# Substitutions in a minibinder for a gamma-butyrobetaine hydroxylase-like domain

The target is a gamma-butyrobetaine hydroxylase-like N-terminal domain-containing protein, and the binder is a helical minibinder of 83 residues.

Target sequence: MIAADIAGGEVSPDLTSLLLRSASGAPAVVSAERLRLACMCAHCKRARFDGRFPAQFPGIGIVAVGDLGYGLNIAFSDGHNRGIYPTSYLSELAGS

Starting binder sequence: SRRARIEEEVRETRDMHLMMANAVSPRIAKEMRRLFDKFGAKRGKAAKRVKREIPRYLRSQPKLAQPIKRNIIDFLEMVIDEQ

Backbone model:
Amino acid sequence: MIAADIAGGEVSPDLTSLLLRSASGAPAVVSAERLRLACMCAHCKRARFDGRFPAQFPGIGIVAVGDLGYGLNIAFSDGHNRGIYPTSYLSELAGS
Amino acid sequence: SRRARIEEEVRETRDMHLMMANAVSPRIAKEMRRLFDKFGAKRGKAAKRVKREIPRYLRSQPKLAQPIKRNIIDFLEMVIDEQ
């Protein structure tokens, strides 16, 4: 179970995955593409609403991760740095 | 309908930001909820006034991280532009 209190994130050496741990220490992996497709920032929400959101992000990587307390700010190799991922959302993405 | 989709987007974004704020400080989340409700009840000029109140409040909250503040402000600007 990859529930509450996912602590910090480490980017895989090839930049394609976010490596997470639950409070119990159980590992979880979420791909950079899954995270990019799941971005809930205002810009991405608007793009989905307008029908302009890409169906895929081939070759996308994670270039930075910031700890916001109860979530992460994730920056991607396409220059998108507005991604905000609450801890519960990361758990959902890792568990699906 | 377009209006129904916009209203759903507003609700989802509001809930996400309130959840993040509550994890930082329940008092901050309470005030943000009040401001979002006040904003949602307004149109035109009055909505623009509340739009300025929210960034002013956010700037006074050092516990809330800058990426969160930026996302809230971007969201409000996009919502007003849809009117």

The site has two parts. A helical stretch of the target presents A42, H43, K45, R46, F49 and D50, with M40 and C41 in the adjoining loop. Strands and loops supply L68, Y70, N73, N81, R82, I84 and P86. The binder meets both parts mainly through helices 1 and 4.

All structures and binding changes here are computed, with none measured in the lab. Each trial makes one substitution in the current lead, the best design so far, and is compared with it.

## Trial 1: A65D

Q: Binder A65 sits in a loop and only grazes target L68. What effect does A65D have on predicted affinity?

A: Predicted affinity increases, and A65D is carried forward. The aspartate rests against target L68 and hydrogen-bonds to target Y70, which probably anchors the loop. Binder P67 gains contact with target I84, and binder D74 a hydrogen bond to target H43. Meanwhile, binder I68 leaves target L68, and binder R70 loses its bond to the backbone of target N81.

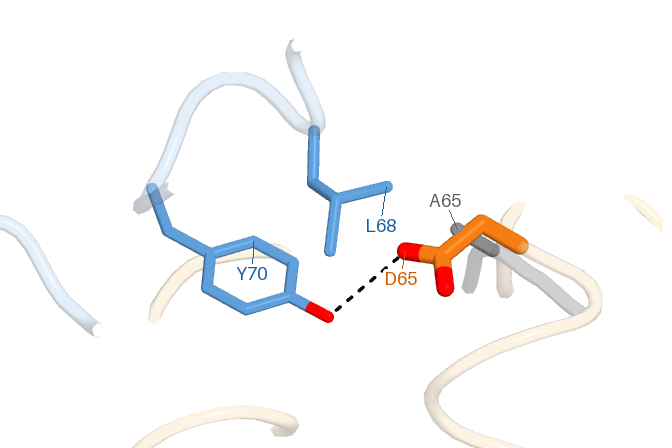
A65D beside target L68 and Y70, with the old side chain gray, the new one orange and target residues blue. Throughout, dashed lines are the polar contacts of just the one model drawn; the text goes by what most predictions agree on, which may be fewer bonds.

## Trial 2: M78Q

Q: Binder M78, on helix 4, lies against target A42. How does M78Q alter the modelled interaction?

A: The modelled interaction is greatly diminished, so methionine stays. The variant has no reliable placement on the target. Glutamine is similar in length, which suggests that its polar amide is a poor match for the alanine's methyl group.

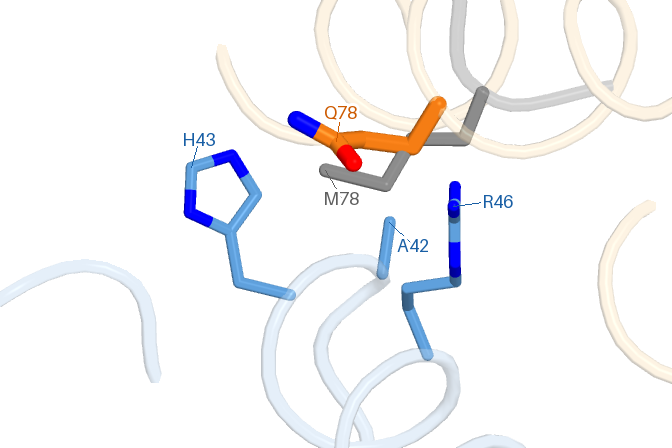
M78Q with target A42, H43 and R46.

## Trial 3: R2P

Q: Binder R2, at the start of helix 1, leans on target F49. Does the R2P variant retain less predicted affinity than the current lead?

A: Yes, it is predicted to retain far less, and is dropped. No dependable bound structure emerges. Proline cannot reach across an aromatic ring as arginine can, and it may also alter how the helix begins.

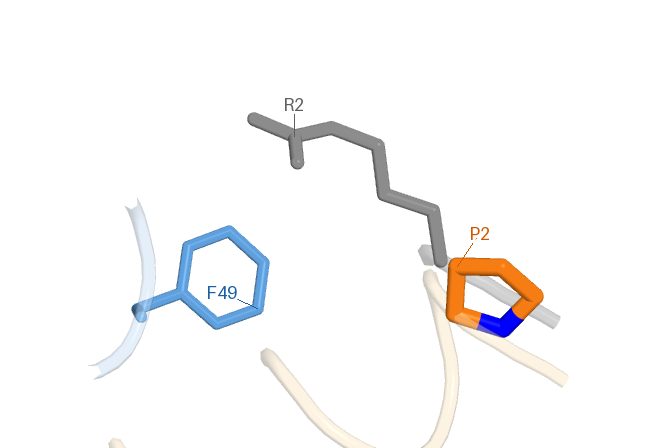
R2P beside target F49.

## Trial 4: D74I

Q: Binder D74, on helix 4, touches and hydrogen-bonds to target H43 and forms a salt bridge with target R82. Does D74I tend to improve or spoil predicted binding?

A: It spoils predicted binding badly, so aspartate stays. Where the variant sits is uncertain. Isoleucine can form neither the hydrogen bond nor the salt bridge, which likely explains the loss.

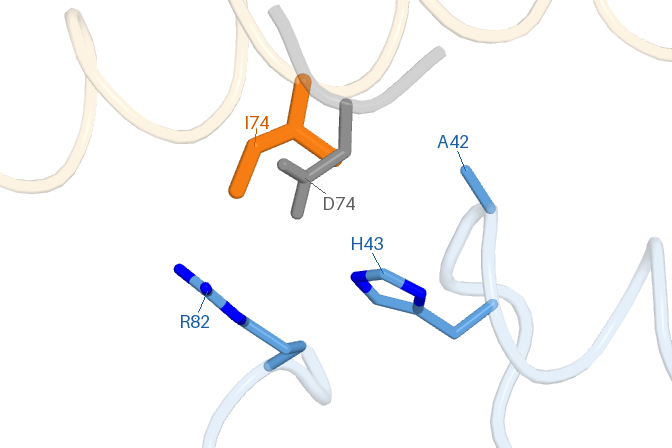
D74I laid onto the earlier design's pose, with target A42, H43 and R82.

## Trial 5: M78L

Q: Binder M78 contacts target A42 from helix 4. Does M78L make the binder bind better in the prediction?

A: No, it is predicted to bind worse, and the current lead stands. Leucine touches target A42 and H43, so contact alone does not explain the decline. Taken with M78Q, this suggests that the position suits a side chain that is unbranched as well as nonpolar.

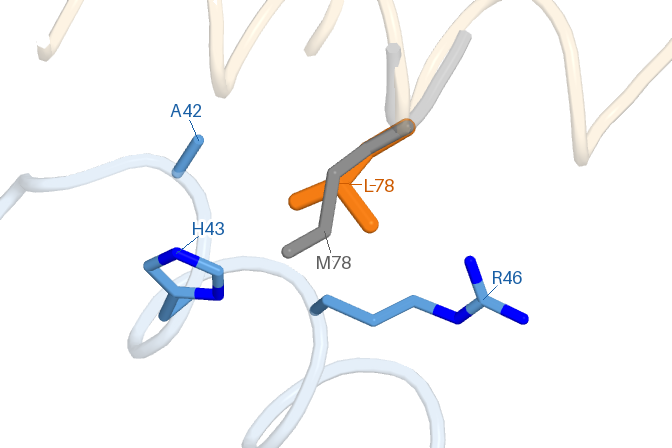
M78L with target A42, H43 and R46.

## Trial 6: R2K

Q: Binder R2 lies against the ring of target F49. Which direction does predicted binding move with R2K?

A: Predicted binding moves sharply downward, so arginine stays. Lysine keeps the positive charge but makes no consistent contact with the target. In this design, arginine's flat guanidinium group may hold the ring better than lysine's small amine does.

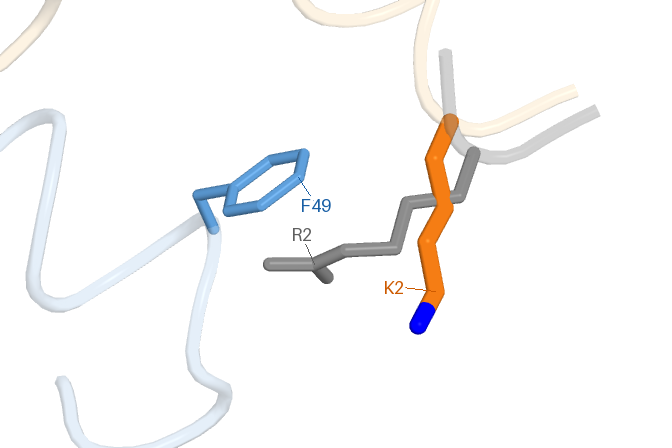
R2K beside target F49.

## Trial 7: F75I

Q: Binder F75, on helix 4, makes only marginal contact with target A42. What does F75I do to computed affinity?

A: Computed affinity decreases greatly, and phenylalanine stays. The variant cannot be placed with confidence. So faint a contact hardly explains the loss; the ring may instead support the binder's own fold.

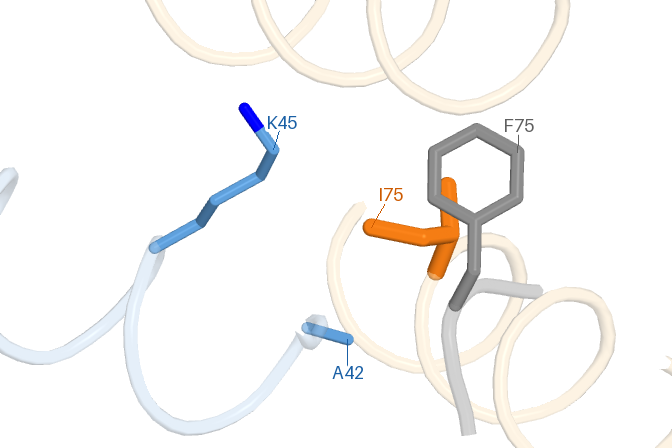
F75I with target A42 and K45.

## Trial 8: D65F

Q: Binder loop residue D65 touches target L68 and hydrogen-bonds to target Y70. How does D65F alter the predicted interaction?

A: The predicted interaction is much diminished, so aspartate remains. There is no trustworthy bound arrangement to inspect. Phenylalanine's side chain cannot keep the hydrogen bond, and it may be too bulky for a spot that accommodates alanine and aspartate.

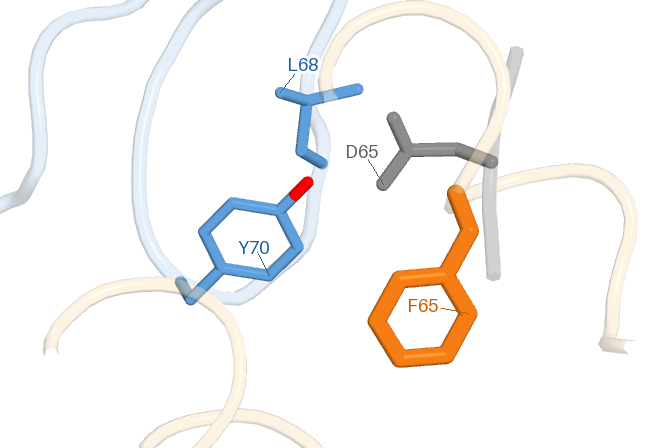
D65F beside target L68 and Y70.

## Trial 9: I6F

Q: Binder I6, on helix 1, packs against target F49. Does the I6F variant retain less predicted affinity than the current lead?

A: No, it is predicted to hold more, and becomes the current lead. Phenylalanine keeps the contact with target F49, and binder R2 gains a salt bridge with target D50. A broad aromatic ring plausibly fits against the target's ring better than branched isoleucine does.

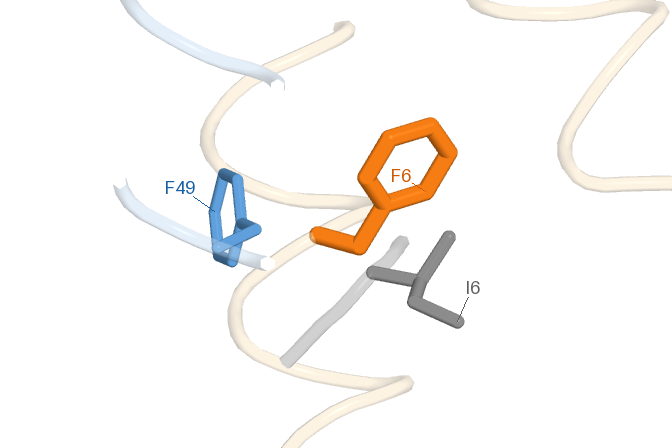
I6F beside target F49.

## Trial 10: R70W

Q: In the current lead, binder R70 on helix 4 again hydrogen-bonds to the backbone of target N81. It also lies against target R82, another positive charge. Does R70W improve or spoil modelled binding?

A: It spoils modelled binding and is set aside. Tryptophan still touches target R82 and removes the pairing of like charges, but the backbone hydrogen bond is gone. That bond may be worth more than any repulsion costs.

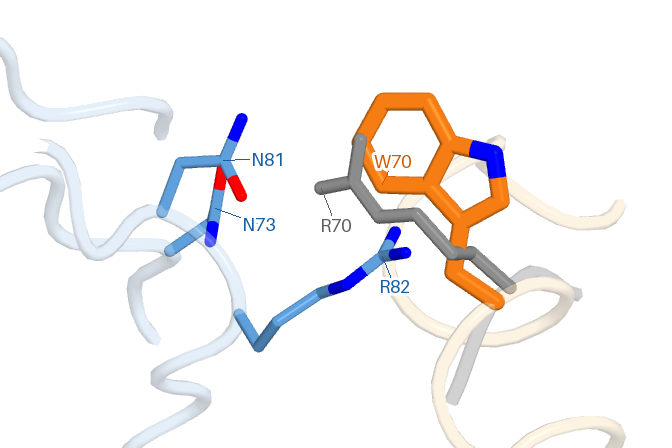
R70W with target N73, N81 and R82.

## Trial 11: R70Y

Q: R70Y replaces the same binder arginine, which bonds to the backbone of target N81 and touches target R82. Is this variant expected to bind better?

A: No, it is expected to bind worse, so arginine stays. The tyrosine rests on target R82 without bonding to target N81, while binder T13 gains a hydrogen bond to target K45. Both aromatic replacements lose the backbone bond, supporting the idea that it matters.

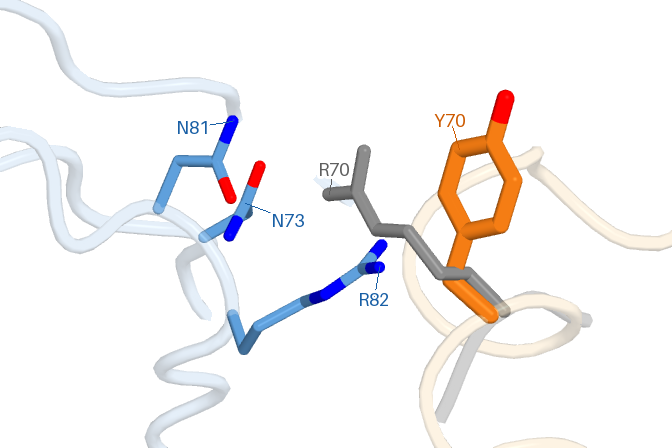
Binder R70Y with target N73, N81 and R82.

## Trial 12: E82M

Q: Binder E82, near the end of helix 4, forms a salt bridge with target R46. Which way does predicted binding move with E82M?

A: Predicted binding moves upward, and E82M joins the current lead. Methionine lies against both target R46 and F49. The hydrogen bond from binder D65 to target Y70, which comes and goes between models, also returns. Added nonpolar packing around the target's ring seems to outweigh a salt bridge that may be largely exposed to water.

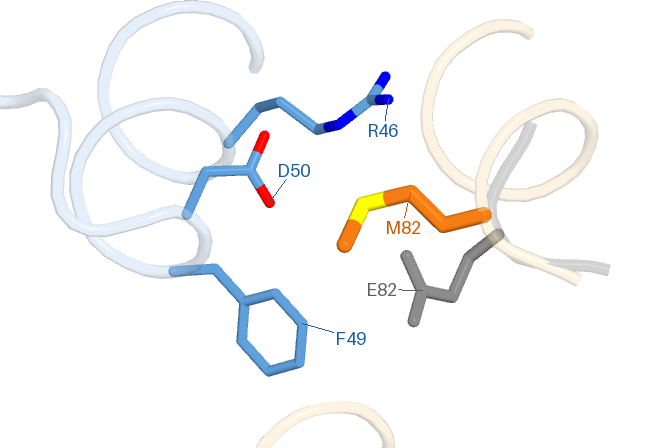
E82M with target R46, F49 and D50.

## Trial 13: R2K

Q: Binder R2 still touches target F49, but the current lead now carries F6 and M82. What effect does R2K have on predicted affinity here?

A: It has no discernible effect on predicted affinity, and arginine is kept. This time lysine does contact target F49. The contrast with trial 6 suggests that binder F6 and M82 secure this region enough to make arginine less important. A substitution's effect can depend on the rest of the design.

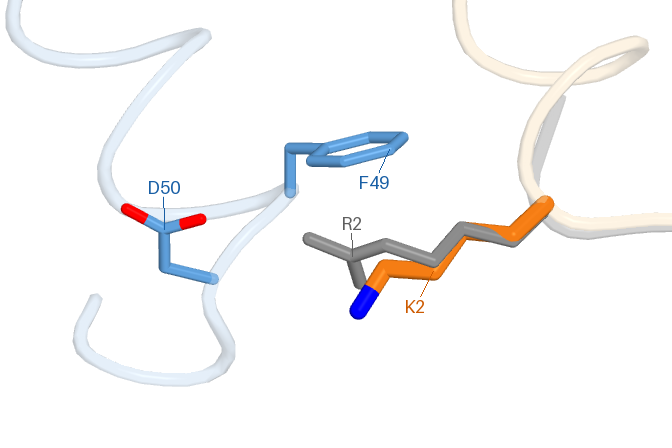
R2K with target F49 and D50.

## Trial 14: M20I

Q: Binder M20, on helix 1, spans target Y70, I84 and P86. How does M20I alter the computed interaction?

A: The computed interaction is diminished, so methionine stays. Isoleucine reaches only target Y70, and binder A23 loses its contact with that residue, although binder I68 moves against target I84. The shorter, branched side chain probably cannot cover the whole hydrophobic patch.

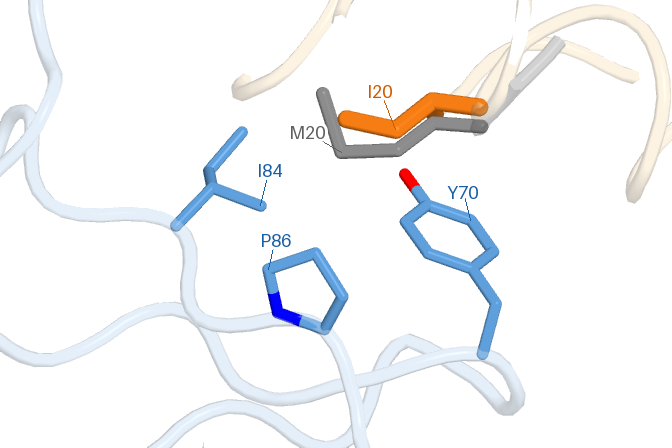
M20I with target Y70, I84 and P86.

## Trial 15: T13H

Q: Binder T13, on helix 1, sits against target K45. Does the T13H variant retain less predicted affinity than the current lead?

A: Yes, it is predicted to retain less, and threonine stays. Histidine touches target C41, A42 and K45 and hydrogen-bonds to the backbone of target M40, but binder D74 loses its hydrogen bond to target H43. The larger side chain may make its new contacts at the expense of a more valuable one.

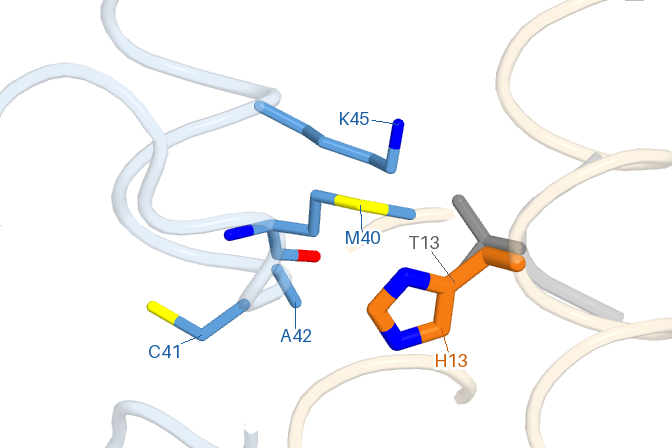
T13H with target M40, C41, A42 and K45.

## Trial 16: I68K

Q: Binder I68, on helix 4, just brushes target Y70 and I84. Does I68K tend to improve or spoil predicted binding?

A: It seems to do neither in the prediction, and the current lead is unchanged. Lysine brushes the same residues. Binder M20 loses contact with target I84, and binder D74 loses both its packing and its hydrogen bond with target H43. The contacts do not explain the level outcome, which cautions against blaming the T13H result on that bond alone.

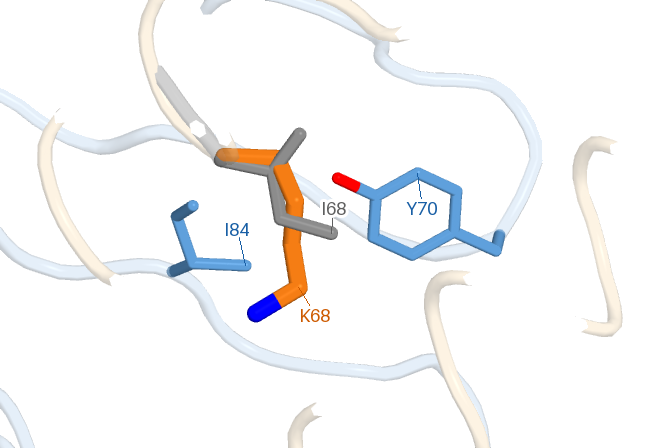
I68K with target Y70 and I84.

## Trial 17: E9M

Q: Binder E9, on helix 1, forms a salt bridge with target K45. Does E9M make predicted binding better?

A: Yes, predicted binding goes up, and E9M is carried forward. Methionine lies along target K45 and reaches target F49, while binder D81 gains a salt bridge with target R46. As with E82M, a flexible nonpolar side chain appears to suit the aromatic ring and the hydrocarbon stem of a nearby basic residue.

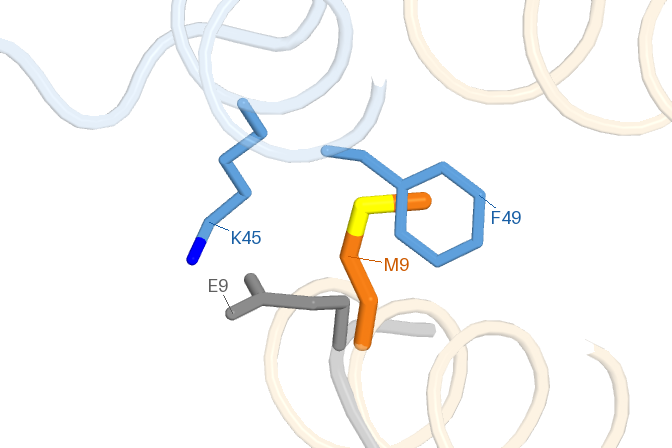
E9M with target K45 and F49.

## Trial 18: I68L

Q: Binder I68 remains at the fringe of target Y70 and I84. Which direction does modelled binding move with I68L?

A: Modelled binding stays about flat, and isoleucine is kept. Leucine makes the same glancing contacts. Since lysine is also tolerated, this position probably contributes little to the interface.

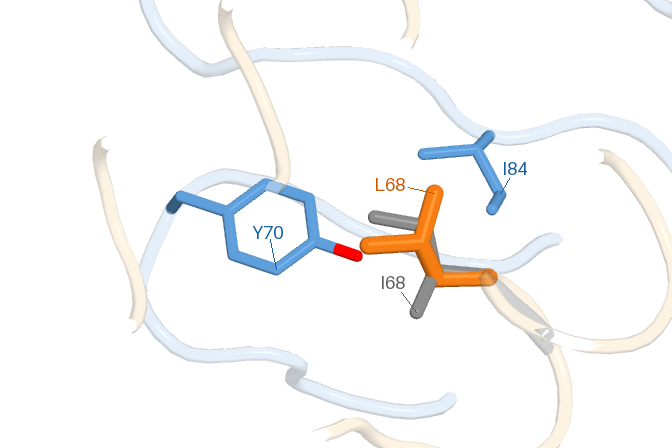
Binder I68L with target Y70 and I84.

## The design with A65D, I6F, E82M and E9M

The best design overall is the variant from trial 17. It carries A65D, I6F, E82M and E9M and is predicted to bind far better than the start, with a confidently modelled interface.

Final binder sequence: SRRARFEEMVRETRDMHLMMANAVSPRIAKEMRRLFDKFGAKRGKAAKRVKREIPRYLRSQPKLDQPIKRNIIDFLEMVIDMQ

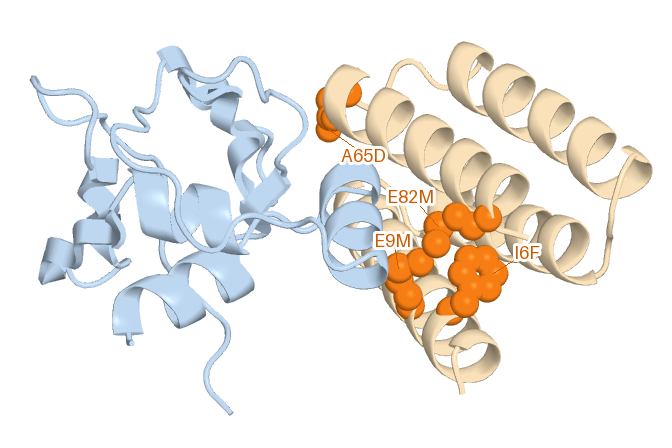
The whole final complex, with the target pale blue, the binder pale orange and the side chains that differ from the start as orange spheres.

## What this target wants from a binder

The predictions favor nonpolar packing around target F49: an aromatic ring at binder position 6, and methionines at 9 and 82 that also lie along target K45 and R46. Both methionines outrank glutamates that form salt bridges. Binder R2 and R5 complete this cluster. Arginine is the safer choice at position 2, since lysine matches it only in the design with F6 and M82, and proline fares very poorly where tried.

They also favor methionine at binder position 20, across target Y70, I84 and P86, and at 78, against target A42 and R46. The preferred polar side chains are aspartate at 65 for target Y70, aspartate at 74 for target H43 and R82, and arginine at 70 beside target R82, although its bond to target N81 is absent from the final model. Binder P67 and N71 also contact the target's strands and loops, but no trial varies them.

In the binder, the predictions argue against hydrophobic replacements for those two aspartates, aromatic rings at 70, branched side chains at 20 or 78, glutamine at 78 and histidine at 13. Light contact with the target does not mean that a position is free to change: binder position 68 tolerates lysine and leucine, whereas F75I brings a large predicted loss.